The target is the minor tail protein from Amycolatopsis.

Target sequence: MNVKMYSTGTIAGADVAQYSAGMILSTIEFPDPGYAYQLSFFGQVWVAPGSSTGVDVTIKDGTSLAGKILSGITSIDGGMVGNQGGRIPRPVSGTSPTLTGGRSVSLAIAKWKGGNLDGWQHGNEQFTRVTAFLTAA

Starting binder sequence: DDFDIYLGEVEKTLEKDGKKYLLMVFFLQSKKEPDKLRAFIAIADEEGDVVELVYLDFKGGEEDFDKVVKKIVKEVEKKGYKVLN

Predicted structure:
């Protein structure tokens, strides 16, 4: 078949992120298909930043926060969403540029505002899951 | 075709002839006609190769998702898959 599909599956949840600039939630590995391809992402994330915290949820090339953003940017400002808004899953979707070769891609959270002790929550199961489709370019 | 609003998804693990498969159902909504919905259905093998890729359009809302999932599960079972969850 000309299409491949991979999913992050269930991502374990945590109530409070530690003092950090971000974290990798999950990684999908794509073996080299032997041709140039594009990735399309569909899914949702549950992330509840603290009221002074803003986070970006992205799909990154590789397994580190330093990786290039491929797709799936969802920005959440805890001060804008209030106490209840962070409990609502947010869509994550998009497409990558044309790629070659095997690689890992990661679902990542990165903090863009908030103090050292400000944190976030993230969830799993019904609320956080991303699926990637690989198609020839 | 304007089914570009993501409403939700369902994931199931399937088994057929001793091999495991991943079933994903994505529920999408028409921007122009909000009561027109689409279930985008994909089954992939353990290598990630998609072996079934179909869609099913229906009228309604999120209250109908469970009924549509049950219909999809029945169709998948008719094709010889066992739904594990």
């Amino acid at each position: 078949m000309n299409v491949k599909m991979y999913s992050t599956g269930t991502i374990a949840g945590a109530d409070v992120a530690q003092y950090s600039a971000g974290m990798i939630l999950s990684t999908i590995e794509f073996p080299d298909p032997g041709y140039a391809y594009q990735l399309s992402f569909f899914g949702q994330v549950w992330v509840a930043p603290g009221s002074s915290t803003g986070v970006d949820v992205t799909i990154k090339d590789g397994t580190s926060l330093a990786g290039k953003i491929l797709s799936g940017i969802t920005s959440i400002d805890g001060g804008m969403v209030g106490n209840q808004g962070g409990r609502i899953p947010r869509p994550v979707s998009g497409t990558s540029p044309t790629l070659t070769g095997g690689r890992s891609v990661s679902l990542a959270i990165a903090k863009w505002k908030g103090g050292n002790l400000d944190g976030w929550q993230h969830g799993n199961e019904q609320f956080t899951r991303v699926t990637a489709f690989l198609t020839a370019a | 075709d304007d089914f570009d609003i993501y409403l939700g998804e369902v994931e199931k693990t399937l088994e057929k002839d001793g091999k495991k498969y991943l079933l994903m159902v994505f529920f999408l909504q028409s921007k122009k006609e909000p009561d027109k919905l689409r279930a985008f259905i994909a089954i992939a093998d353990e290598e990630g190769d998609v072996v079934e890729l179909v869609y099913l359009d229906f009228k309604g809302g999120e209250e109908d998702f469970d009924k549509v999932v049950k219909k999809i599960v029945k169709e998948v079972e008719k094709k010889g898959y066992k739904v594990l969850n």

All structures and effects described here come from computation, not from experiment.

What happens when the binder gets glutamine in place of Met24 and isoleucine in place of Val50? Both original residues touch the target's Met5, and Val50 also meets its Met1, Val3 and Lys4. The pair is expected to reduce affinity sharply. No reliable bound structure emerges, perhaps because a polar amide suits the greasy Met5 poorly. The starting design remains the template.

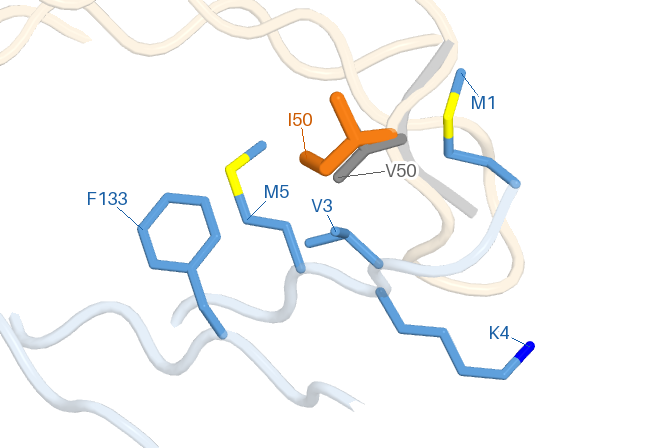
Isoleucine (orange) in place of Val50 (gray), overlaid on the template's pose, with target Met1, Val3, Lys4, Met5 and Phe133 in blue. Dashes in these pictures mark polar contacts in a single prediction; the text goes by what most predictions agree on, which may be fewer bonds.

How about threonine in place of Phe40 and proline in place of Ala44? The old residues rest on target Phe133 and Met5, respectively. Predicted affinity is essentially unchanged, so the template stays. Pro44 still reaches Met5, while Thr40 makes no lasting contact. Elsewhere, binder Leu22 and Ala42 leave Met5, but the backbone of binder Asp4 gains a hydrogen bond to target Ser93, so gains may offset losses.

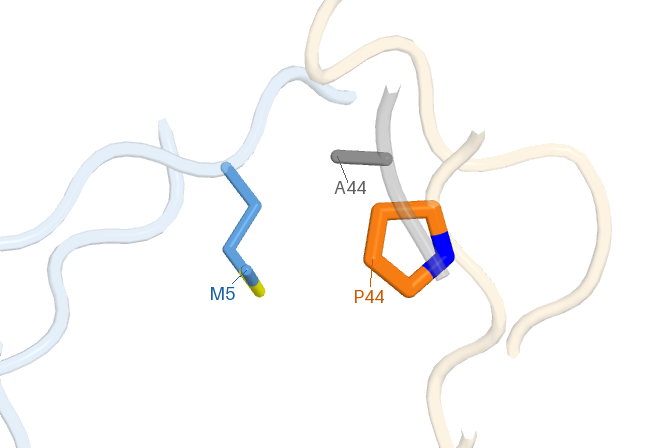
Proline in place of Ala44, beside target Met5.

What does leucine in place of Ala42 do, together with isoleucine in place of Val51? Ala42 sits against the target's Met5 and Phe133, whereas Val51 only grazes its Met1. This design is predicted to bind far worse, with no dependable placement on the target. Leucine may be too large for the space alanine fills.

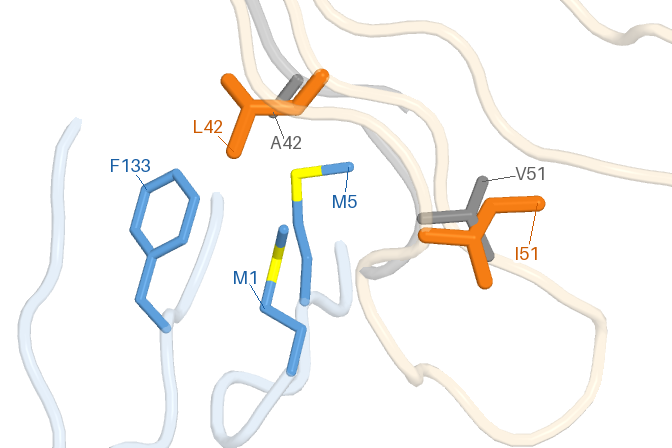
The swaps at binder positions 42 and 51, with target Met1, Met5 and Phe133.

What follows from methionine in place of Phe26 and serine in place of Asp49? Phe26, on the binder's second strand, lies against target Phe42, Thr131 and Phe133, and Asp49 forms a salt bridge with target Lys4. The swaps are predicted to destabilize the complex severely. Its geometry becomes uncertain, and losing either the flat ring or the negative charge could be responsible.

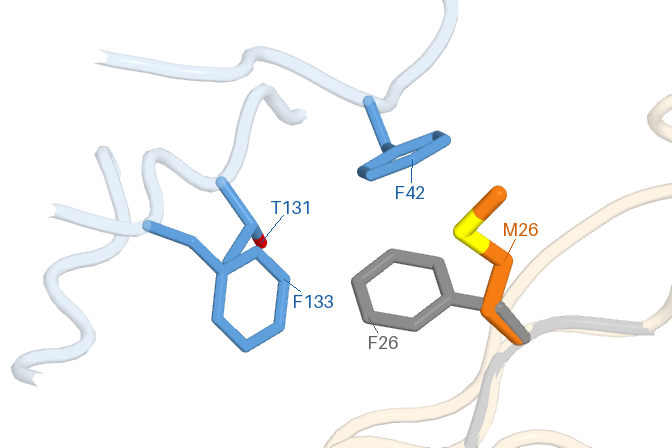
Methionine in place of Phe26, overlaid on the template's pose, with target Phe42, Thr131 and Phe133.

And phenylalanine in place of Tyr6, with leucine in place of Val51? The binder's Tyr6 touches target Gly43, Gln44 and Pro91 and hydrogen-bonds to Gln44, while Val51 skims target Met1. The variant is predicted to bind worse. Its position on the target is unclear, though phenylalanine's lack of a hydroxyl may cost that hydrogen bond.

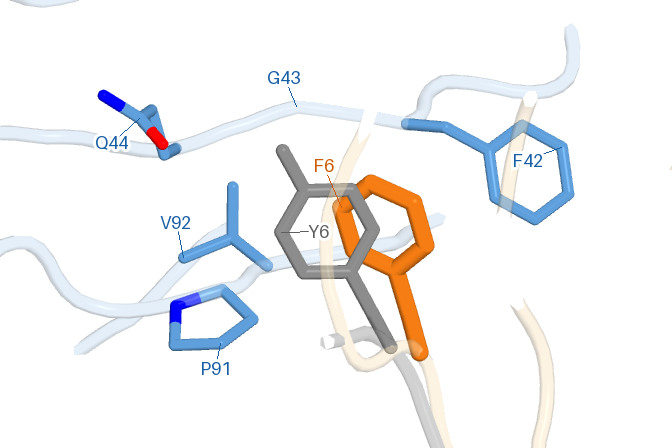
Phenylalanine in place of Tyr6, with target Phe42, Gly43, Gln44, Pro91 and Val92.

How does the binder respond to leucine in place of Glu9 and isoleucine in place of Glu47? Glu9 pairs with the target's Arg129, and Glu47 makes a backbone hydrogen bond to the target's Tyr6. A large drop in affinity is expected. No trustworthy complex is obtained, plausibly because leucine cannot balance the arginine's charge.

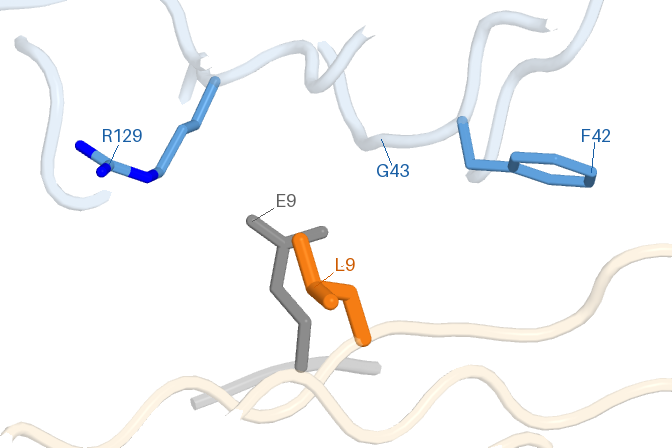
Leucine in place of Glu9, with target Phe42, Gly43 and Arg129.

What about asparagine in place of Phe26 and lysine in place of Glu47? These positions supply the ring against target Phe42 and Phe133 and the backbone bond to target Tyr6. The result is predicted to bind much worse, without a clear binding mode. Small, polar asparagine probably covers the two aromatic rings poorly, although the charge reversal could also contribute.

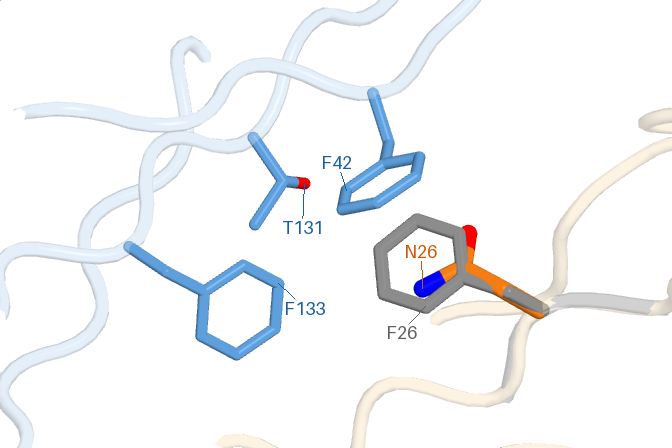
Asparagine in place of Phe26, overlaid on the template's pose, with target Phe42, Thr131 and Phe133.

What comes of histidine in place of Phe26 and isoleucine in place of Ala39? Phe26 covers the target's aromatic patch, while Ala39 has no consistent partner on the target. The round is predicted to destabilize the complex greatly. The contacts cannot be read reliably, but histidine's smaller, more polar ring may be a poor substitute.

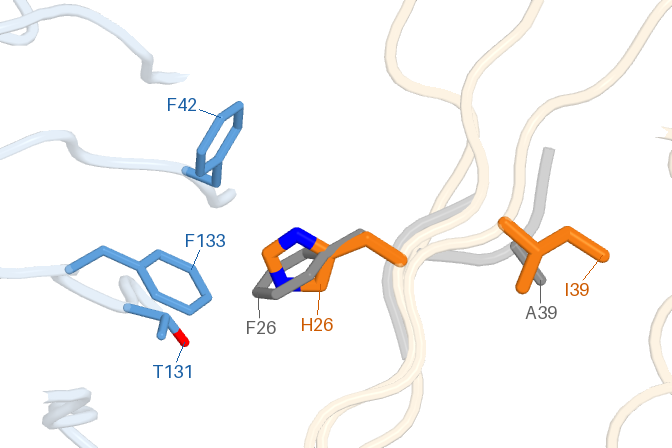
The swaps at binder positions 26 and 39, overlaid on the template's pose, with target Phe42, Thr131 and Phe133.

Where do valine in place of Ala42 and glycine in place of Val50 lead? Both old residues contact target Met5, and Val50 also pairs its backbone with target Val3. Expected affinity falls steeply, and the binder finds no convincing seat. Valine may crowd position 42, while glycine removes a hydrophobic side chain and may loosen the loop.

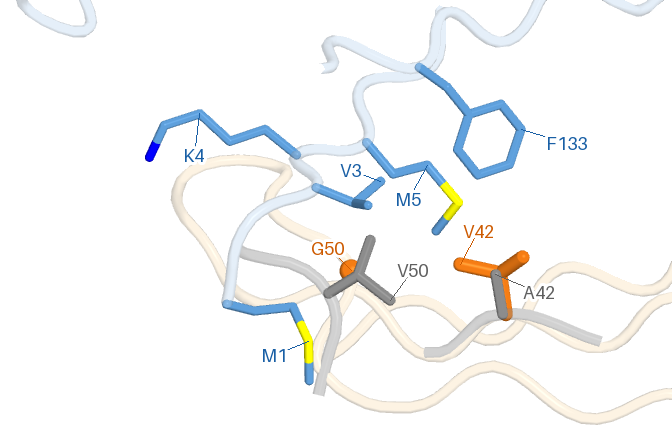
The swaps at binder positions 42 and 50, overlaid on the template's pose, with target Met1, Val3, Lys4, Met5 and Phe133.

What is the effect of threonine in place of Ala44 and glutamate in place of Asp49? Ala44 touches target Met5, and Asp49 pairs with target Lys4. The design is predicted to bind far worse. With no firm structure, the cause is open: glutamate keeps the charge, and proline was accommodated at position 44, so neither charge nor size alone explains it.

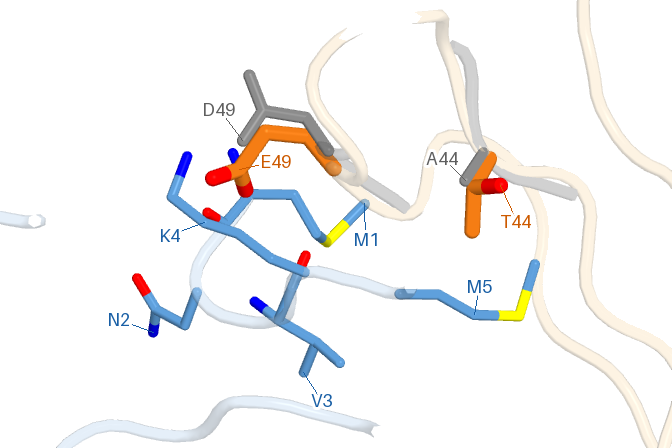
The swaps at binder positions 44 and 49, overlaid on the template's pose, with target Met1, Asn2, Val3, Lys4 and Met5.

How do phenylalanine in place of Ala42 and isoleucine in place of Val50 fare? The alanine lies against target Met5 and Phe133, and the valine against the target's first few residues. Together the swaps are expected to reduce affinity drastically, leaving the binding arrangement unresolved. Leucine, valine and phenylalanine at binder position 42 have all accompanied large predicted losses, which suggests limited room, though none was tested alone.

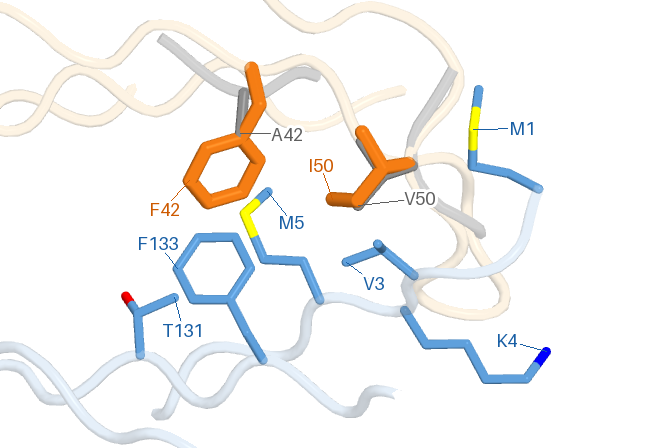
The swaps at binder positions 42 and 50, overlaid on the template's pose, with target Met1, Val3, Lys4, Met5, Thr131 and Phe133.

What if the binder has arginine in place of Glu11 and leucine in place of Val50? Glu11 makes another salt bridge to target Arg129, and Val50 nestles by target Val3. This pair is predicted to destabilize the complex badly. No credible fit is found. The two arginines would probably repel, and leucine may not fit valine's niche.

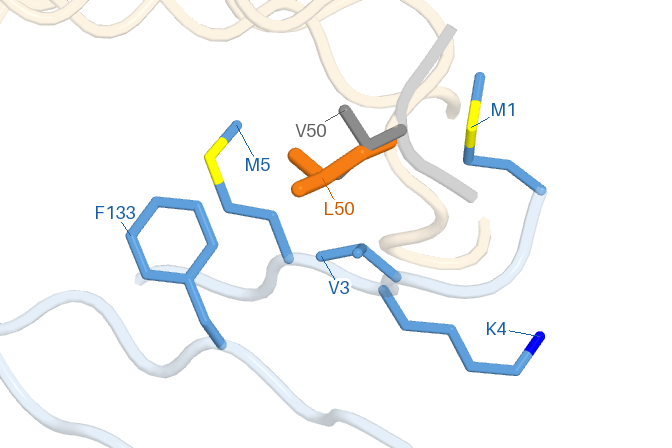
Leucine in place of Val50, overlaid on the template's pose, with target Met1, Val3, Lys4, Met5 and Phe133.

What do tyrosine in place of Phe26 and tryptophan in place of Gly48 bring? Phe26 meets target Phe42, Thr131 and Phe133, while Gly48 shares a backbone hydrogen bond with target Met5. Binding is predicted to be much worse, and the modelled placement is doubtful. The added hydroxyl may be unwelcome in a nonpolar patch, or tryptophan may overload the loop.

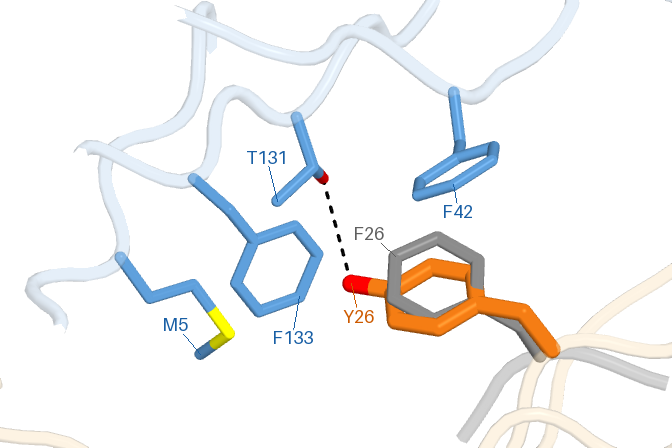
Tyrosine in place of Phe26, with target Met5, Phe42, Thr131 and Phe133.

What about phenylalanine in place of both Leu22 and Glu47? Leu22 leans on the target's Met5, and Glu47 has its backbone bond to the target's Tyr6. These swaps are expected to reduce affinity heavily, with no settled complex to inspect. A ring may crowd the residues around Met5, and every variant lacking Glu47 has fared poorly.

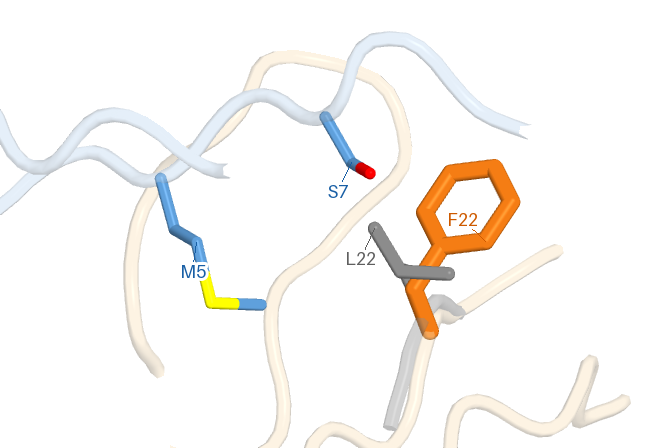
Phenylalanine in place of Leu22, overlaid on the template's pose, with target Met5 and Ser7.

What happens with proline in place of Tyr6 and asparagine in place of Gly48? The binder's tyrosine contacts target Gly43, Gln44 and Pro91, and the glycine bonds to the backbone of target Met5. The design is predicted to bind better and becomes the template. Pro6 sits against target Pro91, Val92 and Ser93. Asn48 keeps the backbone bond, adds another hydrogen bond to Met5's backbone and touches target Tyr6.

Nearby, binder Glu9, Phe40 and Val50 gain contacts with target Gly43, Phe42 and Phe133, respectively, while binder Ala42 leaves Met5 and Glu47 loses its backbone bond. Compact proline may let the binder settle more snugly as asparagine secures the loop, but the credit cannot be divided.

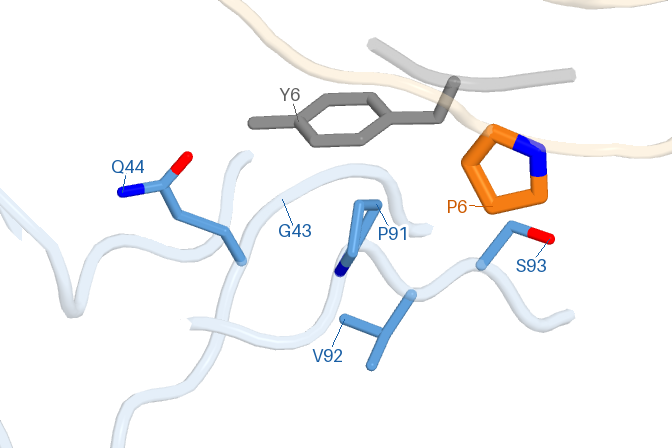
Proline in place of Tyr6, with target Gly43, Gln44, Pro91, Val92 and Ser93.

How does this template take phenylalanine in place of Leu7 and aspartate in place of Glu9? Leu7 just brushes target Pro91, and Glu9 touches target Gly43 and Gln44 while pairing with Arg129. The swaps are expected to reduce affinity. Phe7 remains marginal. Asp9 keeps the salt bridge and adds a backbone hydrogen bond to Arg129, but loses glutamate's packing, probably because it is shorter. Binder Leu28 and Phe40 also let go of target Phe42, although binder Ala42 regains Met5.

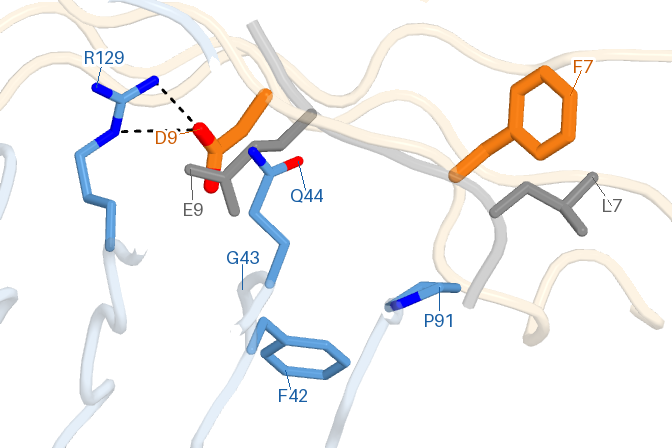
The swaps at binder positions 7 and 9, with target Phe42, Gly43, Gln44, Pro91 and Arg129.

What results from threonine in place of Asp49 and tyrosine in place of Glu52? Asp49 holds the salt bridge to target Lys4, and Glu52 hardly reaches target Met1. This variant is predicted to bind worse. Tyr52 finds no stable partner, and Thr49 offers Lys4 only a hydrogen bond, likely a weaker link than the charged pair.

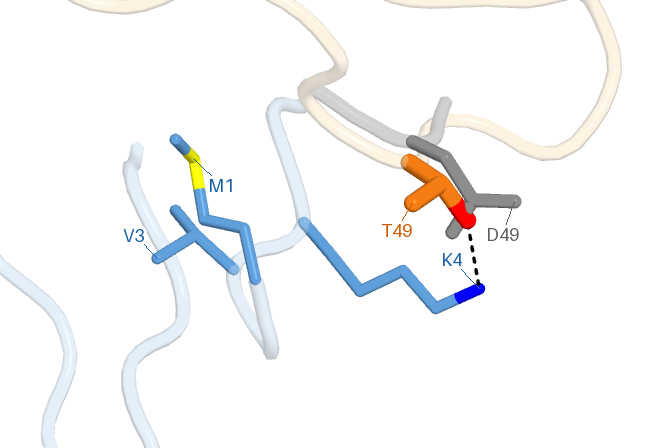
Threonine in place of Asp49, with target Met1, Val3 and Lys4.

And phenylalanine in place of Pro6, with asparagine in place of Asp49? Pro6 lies along target Pro91, Val92 and Ser93, and Asp49 pairs with target Lys4. The round is predicted to destabilize the complex. Phe6 keeps Pro91 but trades the other two for target Phe42 and Gly43, and binder Glu9 loses Gly43, perhaps displaced by the ring. Asn49, like threonine, turns the salt bridge into a hydrogen bond.

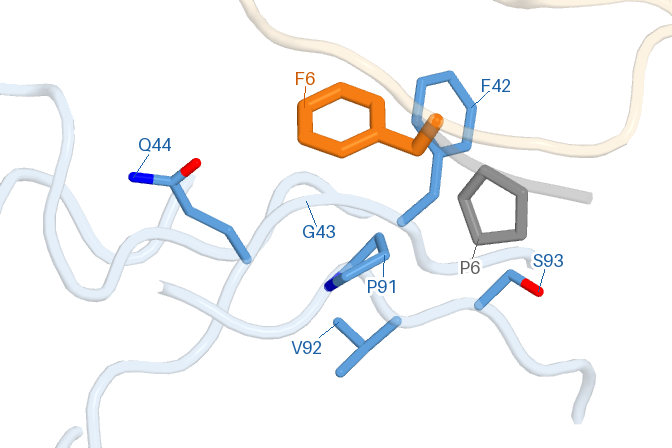
Phenylalanine in place of Pro6, with target Phe42, Gly43, Gln44, Pro91, Val92 and Ser93.

What do aspartate in place of Glu11 and glutamine in place of Leu53 do? Glu11 lies against target Arg129 in a salt bridge, and Leu53 touches target Met1. The swaps are expected to enhance affinity, and both are kept. Asp11 retains the salt bridge without the packing, Gln53 only skims target Val3, and binder Val50 loses target Met1 and Met5. The contacts do not explain the gain.

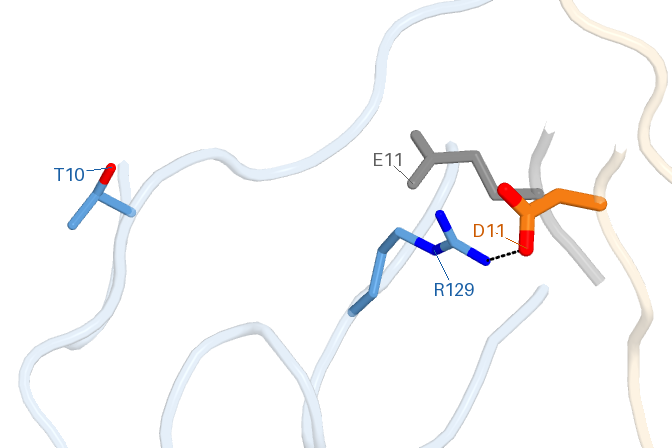
Aspartate in place of Glu11, with target Thr10 and Arg129.

This last design is the best overall. It carries Pro6, Asp11, Asn48 and Gln53, has a confidently modelled interface, and is predicted to bind far better than the start.

Final binder sequence: DDFDIPLGEVDKTLEKDGKKYLLMVFFLQSKKEPDKLRAFIAIADEENDVVEQVYLDFKGGEEDFDKVVKKIVKEVEKKGYKVLN

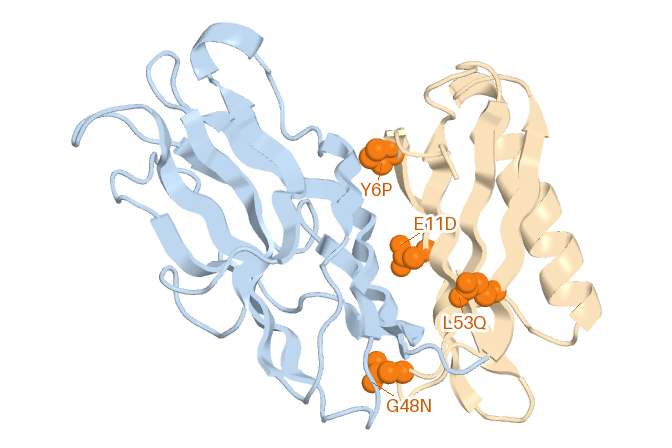
The final complex, with the target pale blue, the binder pale orange and the changed side chains as orange spheres.

What does this target want from a binder? Since swaps came in pairs, single-position lessons are inferences. The predictions favor a hydrophobic center, with binder Phe26 against target Phe42, Thr131 and Phe133, supported by binder Leu28, Phe40 and a small Ala42. Binder Leu22, Met24 and Ala44 surround target Met5. Positions 40 and 44 appear to allow some variation.

Around that center, the predictions favor compact Pro6 against the target's Pro91 to Ser93 stretch, and a loop in which binder Asn48 and Val50 hydrogen-bond to the backbone of target Met5 and Val3. They also favor acids facing the target's positive charges: Glu9 and Asp11 for Arg129, and Asp49 for Lys4. They argue against removing those charges, shortening Glu9 or lengthening Asp49, enlarging Ala42, putting phenylalanine at position 6 or tryptophan at 48, and replacing Phe26, Glu47 or Val50.